Researcher: The target is the ribonuclease VapC from Bradyrhizobium.

Target sequence: MVLDTSAIIATITNEPDGARYRDAMLNADKLSMSAVAALETKIVLSARFGSEAVEFFDQLLETSGIVVVPFDRDMAQVAFDAFRRFGKGSGHPAQLNIIDCAAYALAKAHSQPLLFKGSDFSQTDIAPALI

Starting minibinder sequence: VLKRKKNLRMLFLALEEIAEVFAESGQEEPTAQQHEDLLAALAIVAKQINATNDDDEAQQLLKDFRARAQRIL

Predicted complex (target, then binder):
Amino acid sequence: MVLDTSAIIATITNEPDGARYRDAMLNADKLSMSAVAALETKIVLSARFGSEAVEFFDQLLETSGIVVVPFDRDMAQVAFDAFRRFGKGSGHPAQLNIIDCAAYALAKAHSQPLLFKGSDFSQTDIAPALI
Amino acid sequence: VLKRKKNLRMLFLALEEIAEVFAESGQEEPTAQQHEDLLAALAIVAKQINATNDDDEAQQLLKDFRARAQRIL
Repeated sequence: MVLDTSAIIATITNEPDGARYRDAMLNADKLSMSAVAALETKIVLSARFGSEAVEFFDQLLETSGIVVVPFDRDMAQVAFDAFRRFGKGSGHPAQLNIIDCAAYALAKAHSQPLLFKGSDFSQTDIAPALI
Repeated sequence: VLKRKKNLRMLFLALEEIAEVFAESGQEEPTAQQHEDLLAALAIVAKQINATNDDDEAQQLLKDFRARAQRIL
């Protein structure tokens, strides 16, 4: 199971549906996220809640078995192909940003479902981890 | 693998404790100072849970965290 930034934010902020995302993560055999999505998560947490929320996320990564996958040349190619199909300015309603494309690329390259919140990825061909 | 899932469950229980204590407090939202104090306590207990291999100690850390959250809120 690959984790998007949106799923982590839903988990950490105790949004009304947060329990669904937490249960999905607890039931998955493997958890991973793109290093680019991990960066976005830290920036979002820092901006909304400050350094203590970033510290909690670092503890979550350190001990939970979430593998942060480096963003390499092969992943950049998959992400670029996704951006052409689903990205902002493509004409497609998904309107993926660059970071969304990195999360998509990891899920696609590893043949894994993506855990996300919102409508953007649902308009792509990615397998959703939570229906 | 099993230890990682246990630690993940414990961190999620700490998050749920905040939600329960907040609901019990009757506040619409925490103050900025209360929010900072809760996040600082959460980061500390997460580190303590990750450092222990003793299940009874981990459960006691969660109980102490709940009590701290009650004092903050």

Modeller: All structures and binding changes here are a computational model's predictions, not measurements.

Researcher: The first round is F12Y. The binder's Phe12, in helix 1, rests against the target's Thr11, Arg22, Met25 and Leu26. What does a hydroxyl do there?

Modeller: It is predicted to be damaging, and the starting design remains the running best. No reliable pose emerges, but the hydroxyl may be hard to accommodate in this partly nonpolar site.

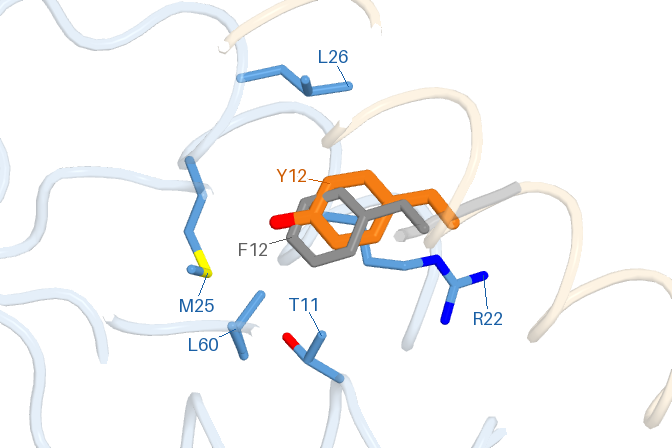
F12Y, with the old side chain in gray, the new one in orange, and target residues Thr11, Arg22, Met25, Leu26 and Leu60 in blue. Dashes in these pictures mark polar contacts in a single prediction; the text follows the consensus of the predictions, so the two can differ.

Researcher: And F12D, replacing the same ring with aspartate?

Modeller: That is predicted to be severely damaging. The pose is again uncertain. Aspartate probably leaves the ring's space unfilled while bringing a charge near the target's Met25 and Leu26.

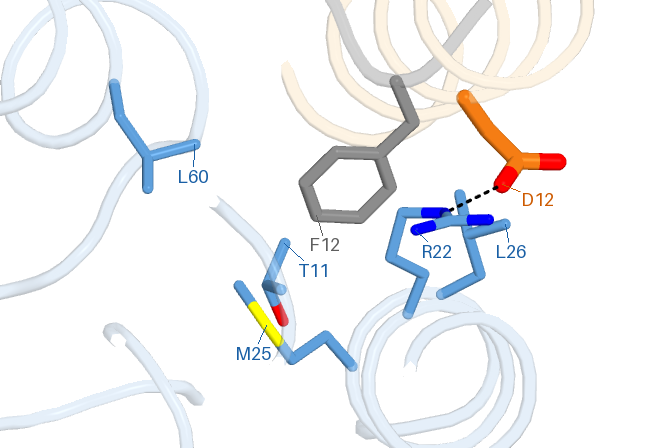
F12D among the target's Thr11, Arg22, Met25 and Leu26.

Researcher: In helix 2, the binder's Ala40 touches the target's Glu52. How does A40F fare?

Modeller: It is predicted to be tolerated, with no real gain, and is not kept. The ring still meets only Glu52, suggesting little extra surface to cover. A salt bridge appears between binder Lys47 and target Glu55 without evident benefit.

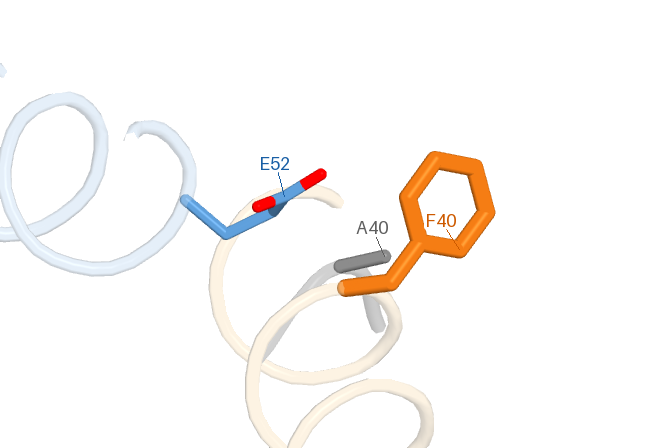
A40F beside the target's Glu52.

Researcher: Next come R9E and L11S together, in helix 1. The binder's Arg9 grazes target Leu26, while its Leu11 lies against target Phe56 and Leu60.

Modeller: The pair is predicted to be damaging, with no dependable pose. Serine plausibly gives up hydrophobic packing, but the charge reversal could also contribute.

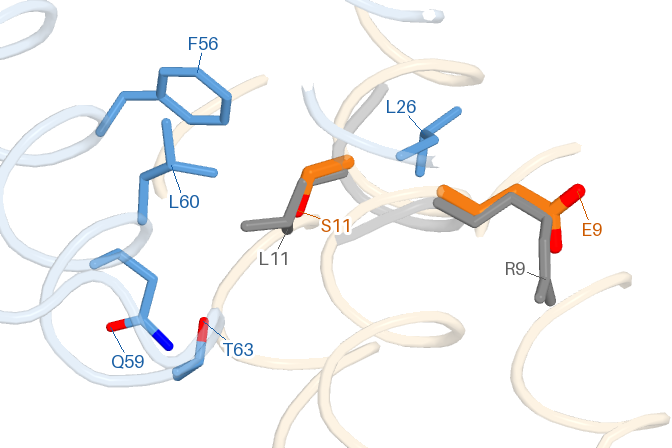
R9E and L11S with the target's Leu26, Phe56 and Leu60.

Researcher: What about K5A? The binder's Lys5, in helix 1, hydrogen-bonds to the target backbone at Leu26 and Ala28.

Modeller: Predicted binding hardly moves, so the edit is tolerated but not adopted. Alanine loses those bonds and only brushes Leu26. They may be worth little because water can satisfy exposed backbone groups about as well.

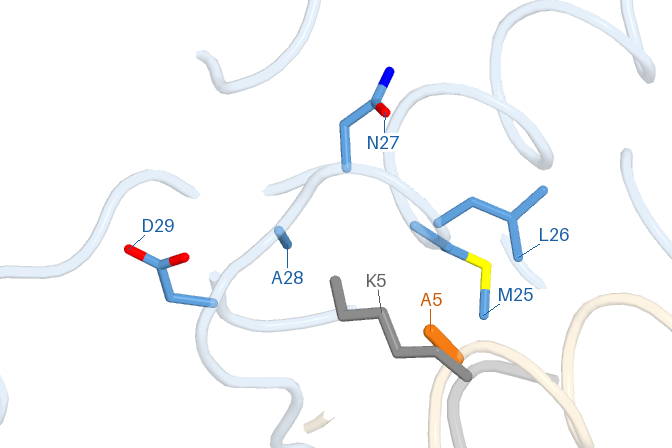
K5A near the target's Leu26, Asn27 and Ala28.

Researcher: The binder's Lys47, in helix 2, leans on the target's Gln59. Does K47Y change anything?

Modeller: It is predicted to be neutral, leaving the running best as it is. Tyrosine keeps the Gln59 contact, while binder Ala43 loses touch with target Glu55. Apparently either side chain can supply this modest packing.

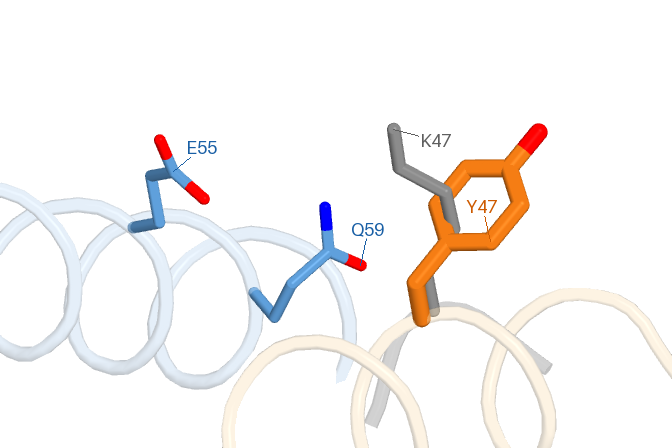
K47Y with the target's Glu55 and Gln59.

Researcher: Now A46N with K47Q. The binder's Ala46 sits against target Phe56 and Gln59, and its neighbour Lys47 shares that Gln59.

Modeller: Together they are predicted to be highly damaging, and the binder cannot be placed with confidence. A larger, polar asparagine may fit poorly against Phe56, though this round cannot separate the edits.

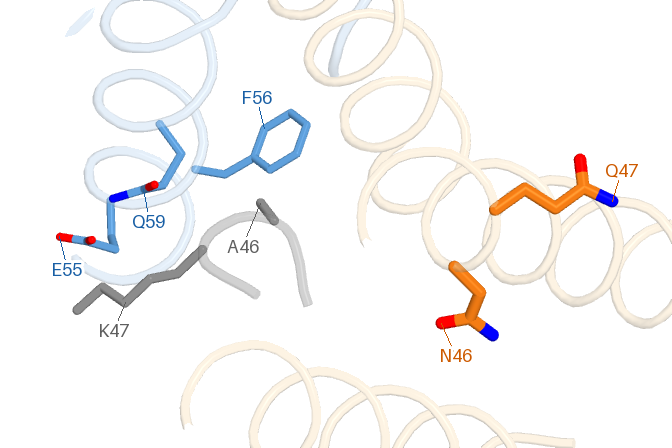
A46N and K47Q laid onto the earlier design's pose, with the target's Glu55, Phe56 and Gln59.

Researcher: What happens with A43T? The binder's Ala43, also in helix 2, contacts the target's Glu55.

Modeller: This is predicted to be strongly advantageous and becomes the running best. Thr43 packs against target Gln59, and other contacts shift. Binder Asn7 gains a hydrogen bond to the backbone of target Thr63, and binder Leu39 trades target Phe49 for Glu52. There are apparent costs too: the binder's Leu15 and Ala46 leave target Phe56, and its Glu36 approaches the like-charged target Glu52. The small branched side chain may help by reseating both helices.

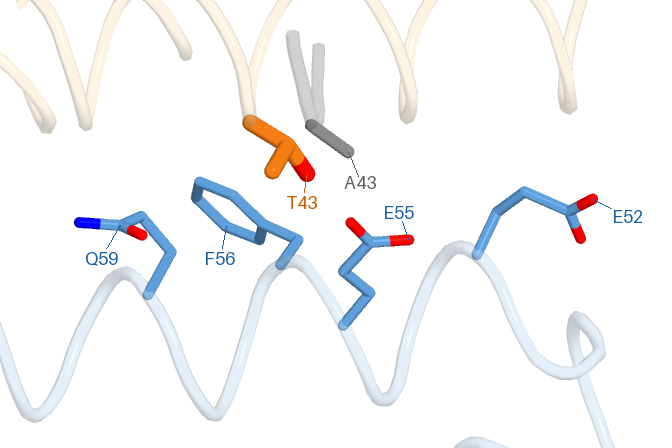
A43T amid the target's Glu52, Glu55, Phe56 and Gln59.

Researcher: With Thr43 carried forward, the next round is R4D. The binder's Arg4, early in helix 1, lies on the target's loop residues Ser64 and Gly65.

Modeller: Reversing the charge is predicted to be tolerated, without improvement, so arginine stays. Aspartate touches the same residues, which suggests that charge matters little here. Binder Glu36 also moves away from target Glu52.

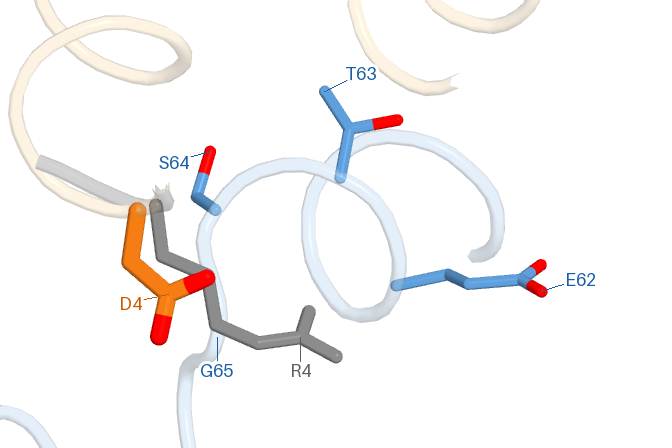
R4D beside the target's Thr63, Ser64 and Gly65.

Researcher: How about L11I with N50T? The binder's Leu11 now touches target Leu60 and Thr63, and its Asn50, in helix 2, also meets Thr63.

Modeller: The combination is predicted to be neutral and is set aside. Ile11 adds target Phe56 and Thr50 hydrogen-bonds to Thr63, but binder Ala46 loses its contacts with target Gln59 and Thr63. Gains and losses may cancel.

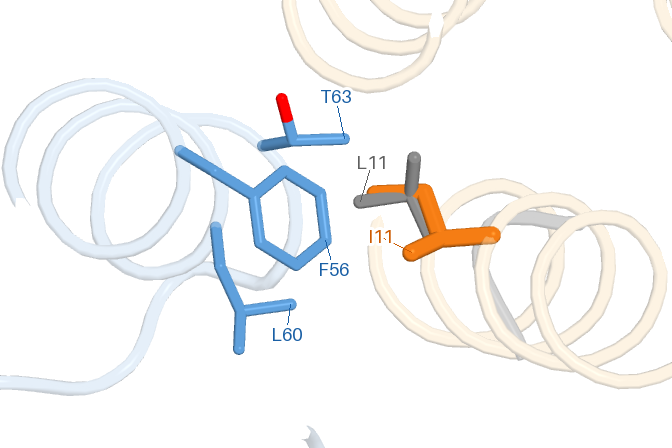
L11I with the target's Phe56, Leu60 and Thr63.

Researcher: Then N7M and L8V, in helix 1. The binder's Asn7 bonds to the backbone of target Thr63, and its Leu8 nestles among target Met25, Leu26 and Ser64.

Modeller: These are predicted to be very damaging. Met7 loses the hydrogen bond and scarcely reaches Thr63, while Val8 exchanges Met25 for Thr63. The binder's Arg4 and Lys5 also lose contacts, although its Phe12, Leu15 and Thr43 gain some. The start of helix 1 may sit less well, but neither edit can be blamed alone.

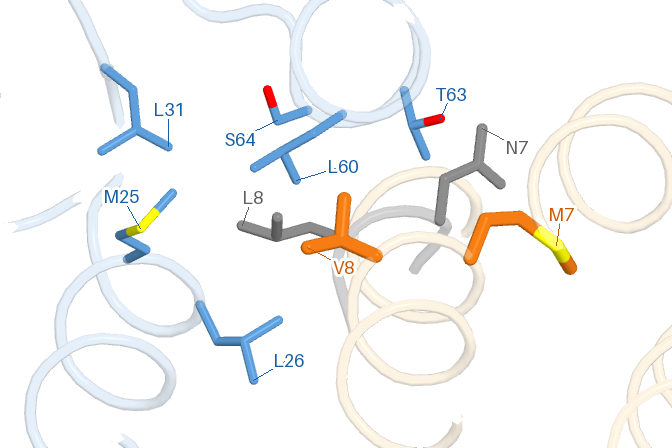
N7M and L8V with the target's Met25, Leu26, Thr63 and Ser64.

Researcher: What of L8F with I49W? That changes the same leucine, plus the binder's Ile49 in helix 2, which just skims target Thr63.

Modeller: The prediction is that they are severely damaging, with no trustworthy pose. Phenylalanine may crowd the leucine's site, though the tryptophan could also be responsible.

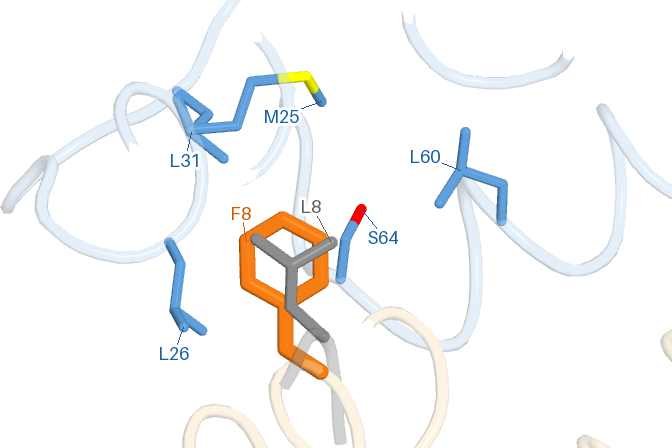
L8F among the target's Met25, Leu26, Leu31, Leu60 and Ser64.

Researcher: And R9F, where the binder's arginine makes only glancing contact with target Leu26?

Modeller: It is predicted to be damaging, although Phe9 packs against Leu26 and the binder's Leu11 and Asn50 gain contacts. Its Lys5 and Asn7 lose their hydrogen bonds to the target backbone. Since K5A is tolerated, the Asn7 bond is the likelier cost, but the contacts do not settle it.

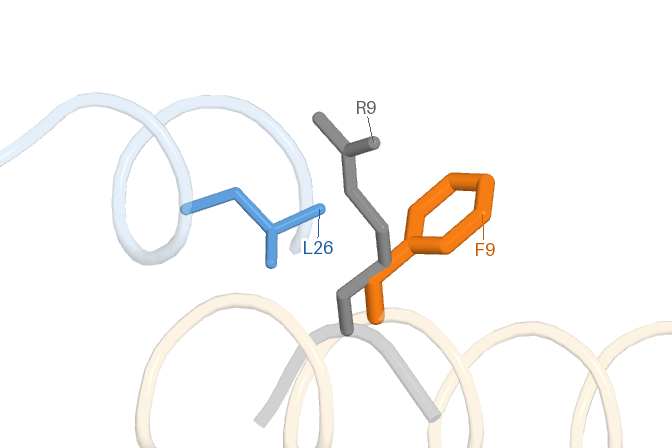
R9F next to the target's Leu26.

Researcher: What does K47Q do alone, given that binder Lys47 still rests on target Gln59?

Modeller: By itself it is predicted to be tolerated, about level with the running best, and is not kept. Glutamine retains the packing and hydrogen-bonds to Gln59, while binder Lys5 loses its bond to target Leu26. This points to A46N as the problem in the earlier pair, although that design lacks Thr43.

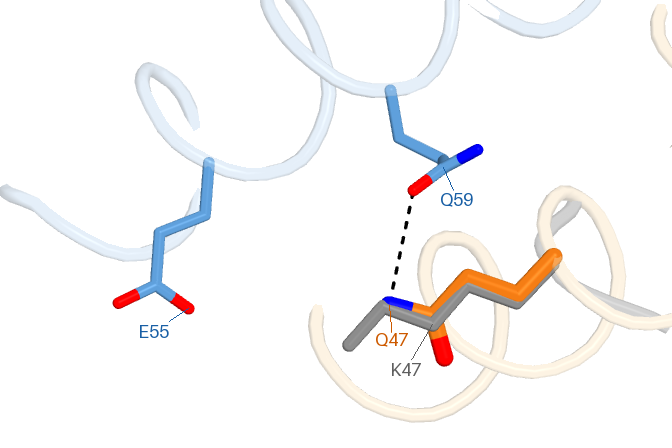
K47Q near the target's Glu55 and Gln59.

Researcher: Next is L8W, at the binder leucine that touches target Met25, Leu26 and Ser64.

Modeller: Tryptophan is predicted to be highly damaging, and no convincing pose results. Every variant at this position, smaller or larger, fares poorly, which suggests a site suited to leucine's shape. Only this one isolates the position, however.

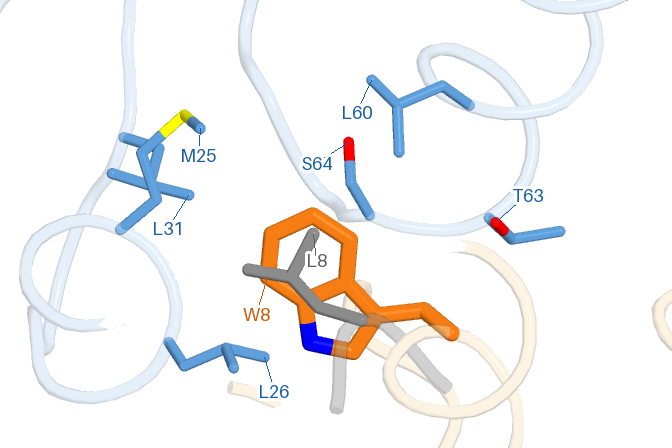
L8W with the target's Met25, Leu26, Leu31, Leu60 and Ser64.

Researcher: How do R4P and L11I fare together? Binder Arg4 contacts target Ser64 and Gly65, and binder Leu11 contacts target Leu60 and Thr63.

Modeller: They are predicted to be advantageous, and both join the running best. Pro4 keeps only Ser64, while Ile11 packs against target Phe56 and Leu60. Binder Thr43 gains a hydrogen bond to the Phe56 backbone, binder Glu36 draws away from target Glu52, and binder Ala46 loses contacts. Proline may suit the start of the helix, and isoleucine the hydrophobic patch, but neither edit appears alone.

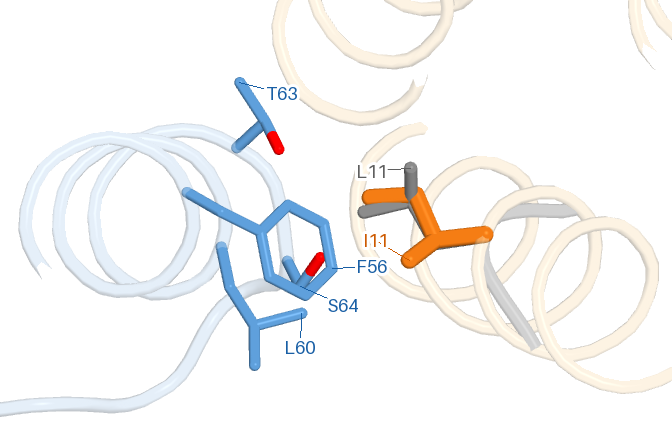
L11I among the target's Phe56, Leu60, Thr63 and Ser64.

Researcher: On that design, what about L39F? The binder's Leu39, in helix 2, touches the target's Glu52 and Ala53.

Modeller: The edit is predicted to be advantageous and is carried forward. Phe39 keeps those contacts and reaches target Phe49 and Phe56, probably filling the space between them better than leucine can. Binder Leu15 also gains contacts with target Thr11, Ile12 and Asn14, while the binder's Lys5 and Leu8 lose some packing.

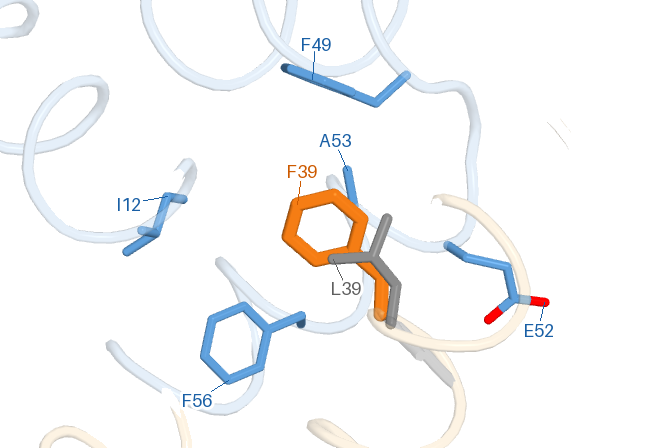
L39F with the target's Phe49, Glu52, Ala53 and Phe56.

Researcher: And E36R? The binder's Glu36, in helix 2, is only just within reach of target Glu52.

Modeller: It is predicted to be neutral, so glutamate stays. Arginine packs against Glu52 without forming a salt bridge, and binder Ala40 loses its contact there. One peripheral contact may simply replace another.

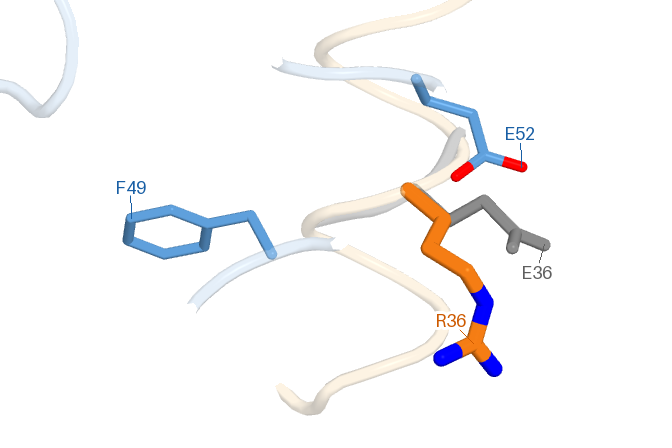
E36R near the target's Phe49 and Glu52.

Researcher: Which design ranks highest overall?

Modeller: The one carrying R4P, L11I, L39F and A43T. It is predicted to bind far better than the start, with a confidently modelled interface.

Final sequence: VLKPKKNLRMIFLALEEIAEVFAESGQEEPTAQQHEDLFAALTIVAKQINATNDDDEAQQLLKDFRARAQRIL

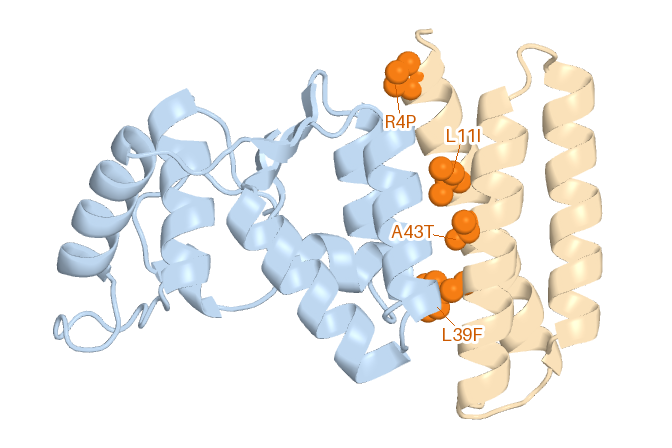
The final complex, with the target in pale blue, the binder in pale orange and the side chains that differ from the start as orange spheres.

Researcher: So what does this target want from a binder?

Modeller: The predictions favor closely fitted hydrophobic side chains on both helices. In helix 1, that means leucine at 8 against target Leu26 and Ser64, an aliphatic residue at 11 against target Phe56 and Leu60, and phenylalanine at 12 against target Thr11, Arg22, Met25 and Leu26. In helix 2, they favor an aromatic ring at 39, spanning target Phe49 and Phe56, and threonine at 43, beside target Glu55 and Gln59.

The binder's Asn7 hydrogen bond may be worth preserving. Its Leu15, His35 and Leu42 add packing, and its Glu16 pairs with target Arg22, though no edit tests these four. Binder positions 5, 36, 40 and 47 accept the replacements tried without predicted benefit.

The predictions argue against tyrosine or aspartate at 12, tryptophan at 8 and phenylalanine at 9. Less certainly, because the evidence comes from paired edits, they also disfavor valine or phenylalanine at 8, serine at 11 and asparagine at 46.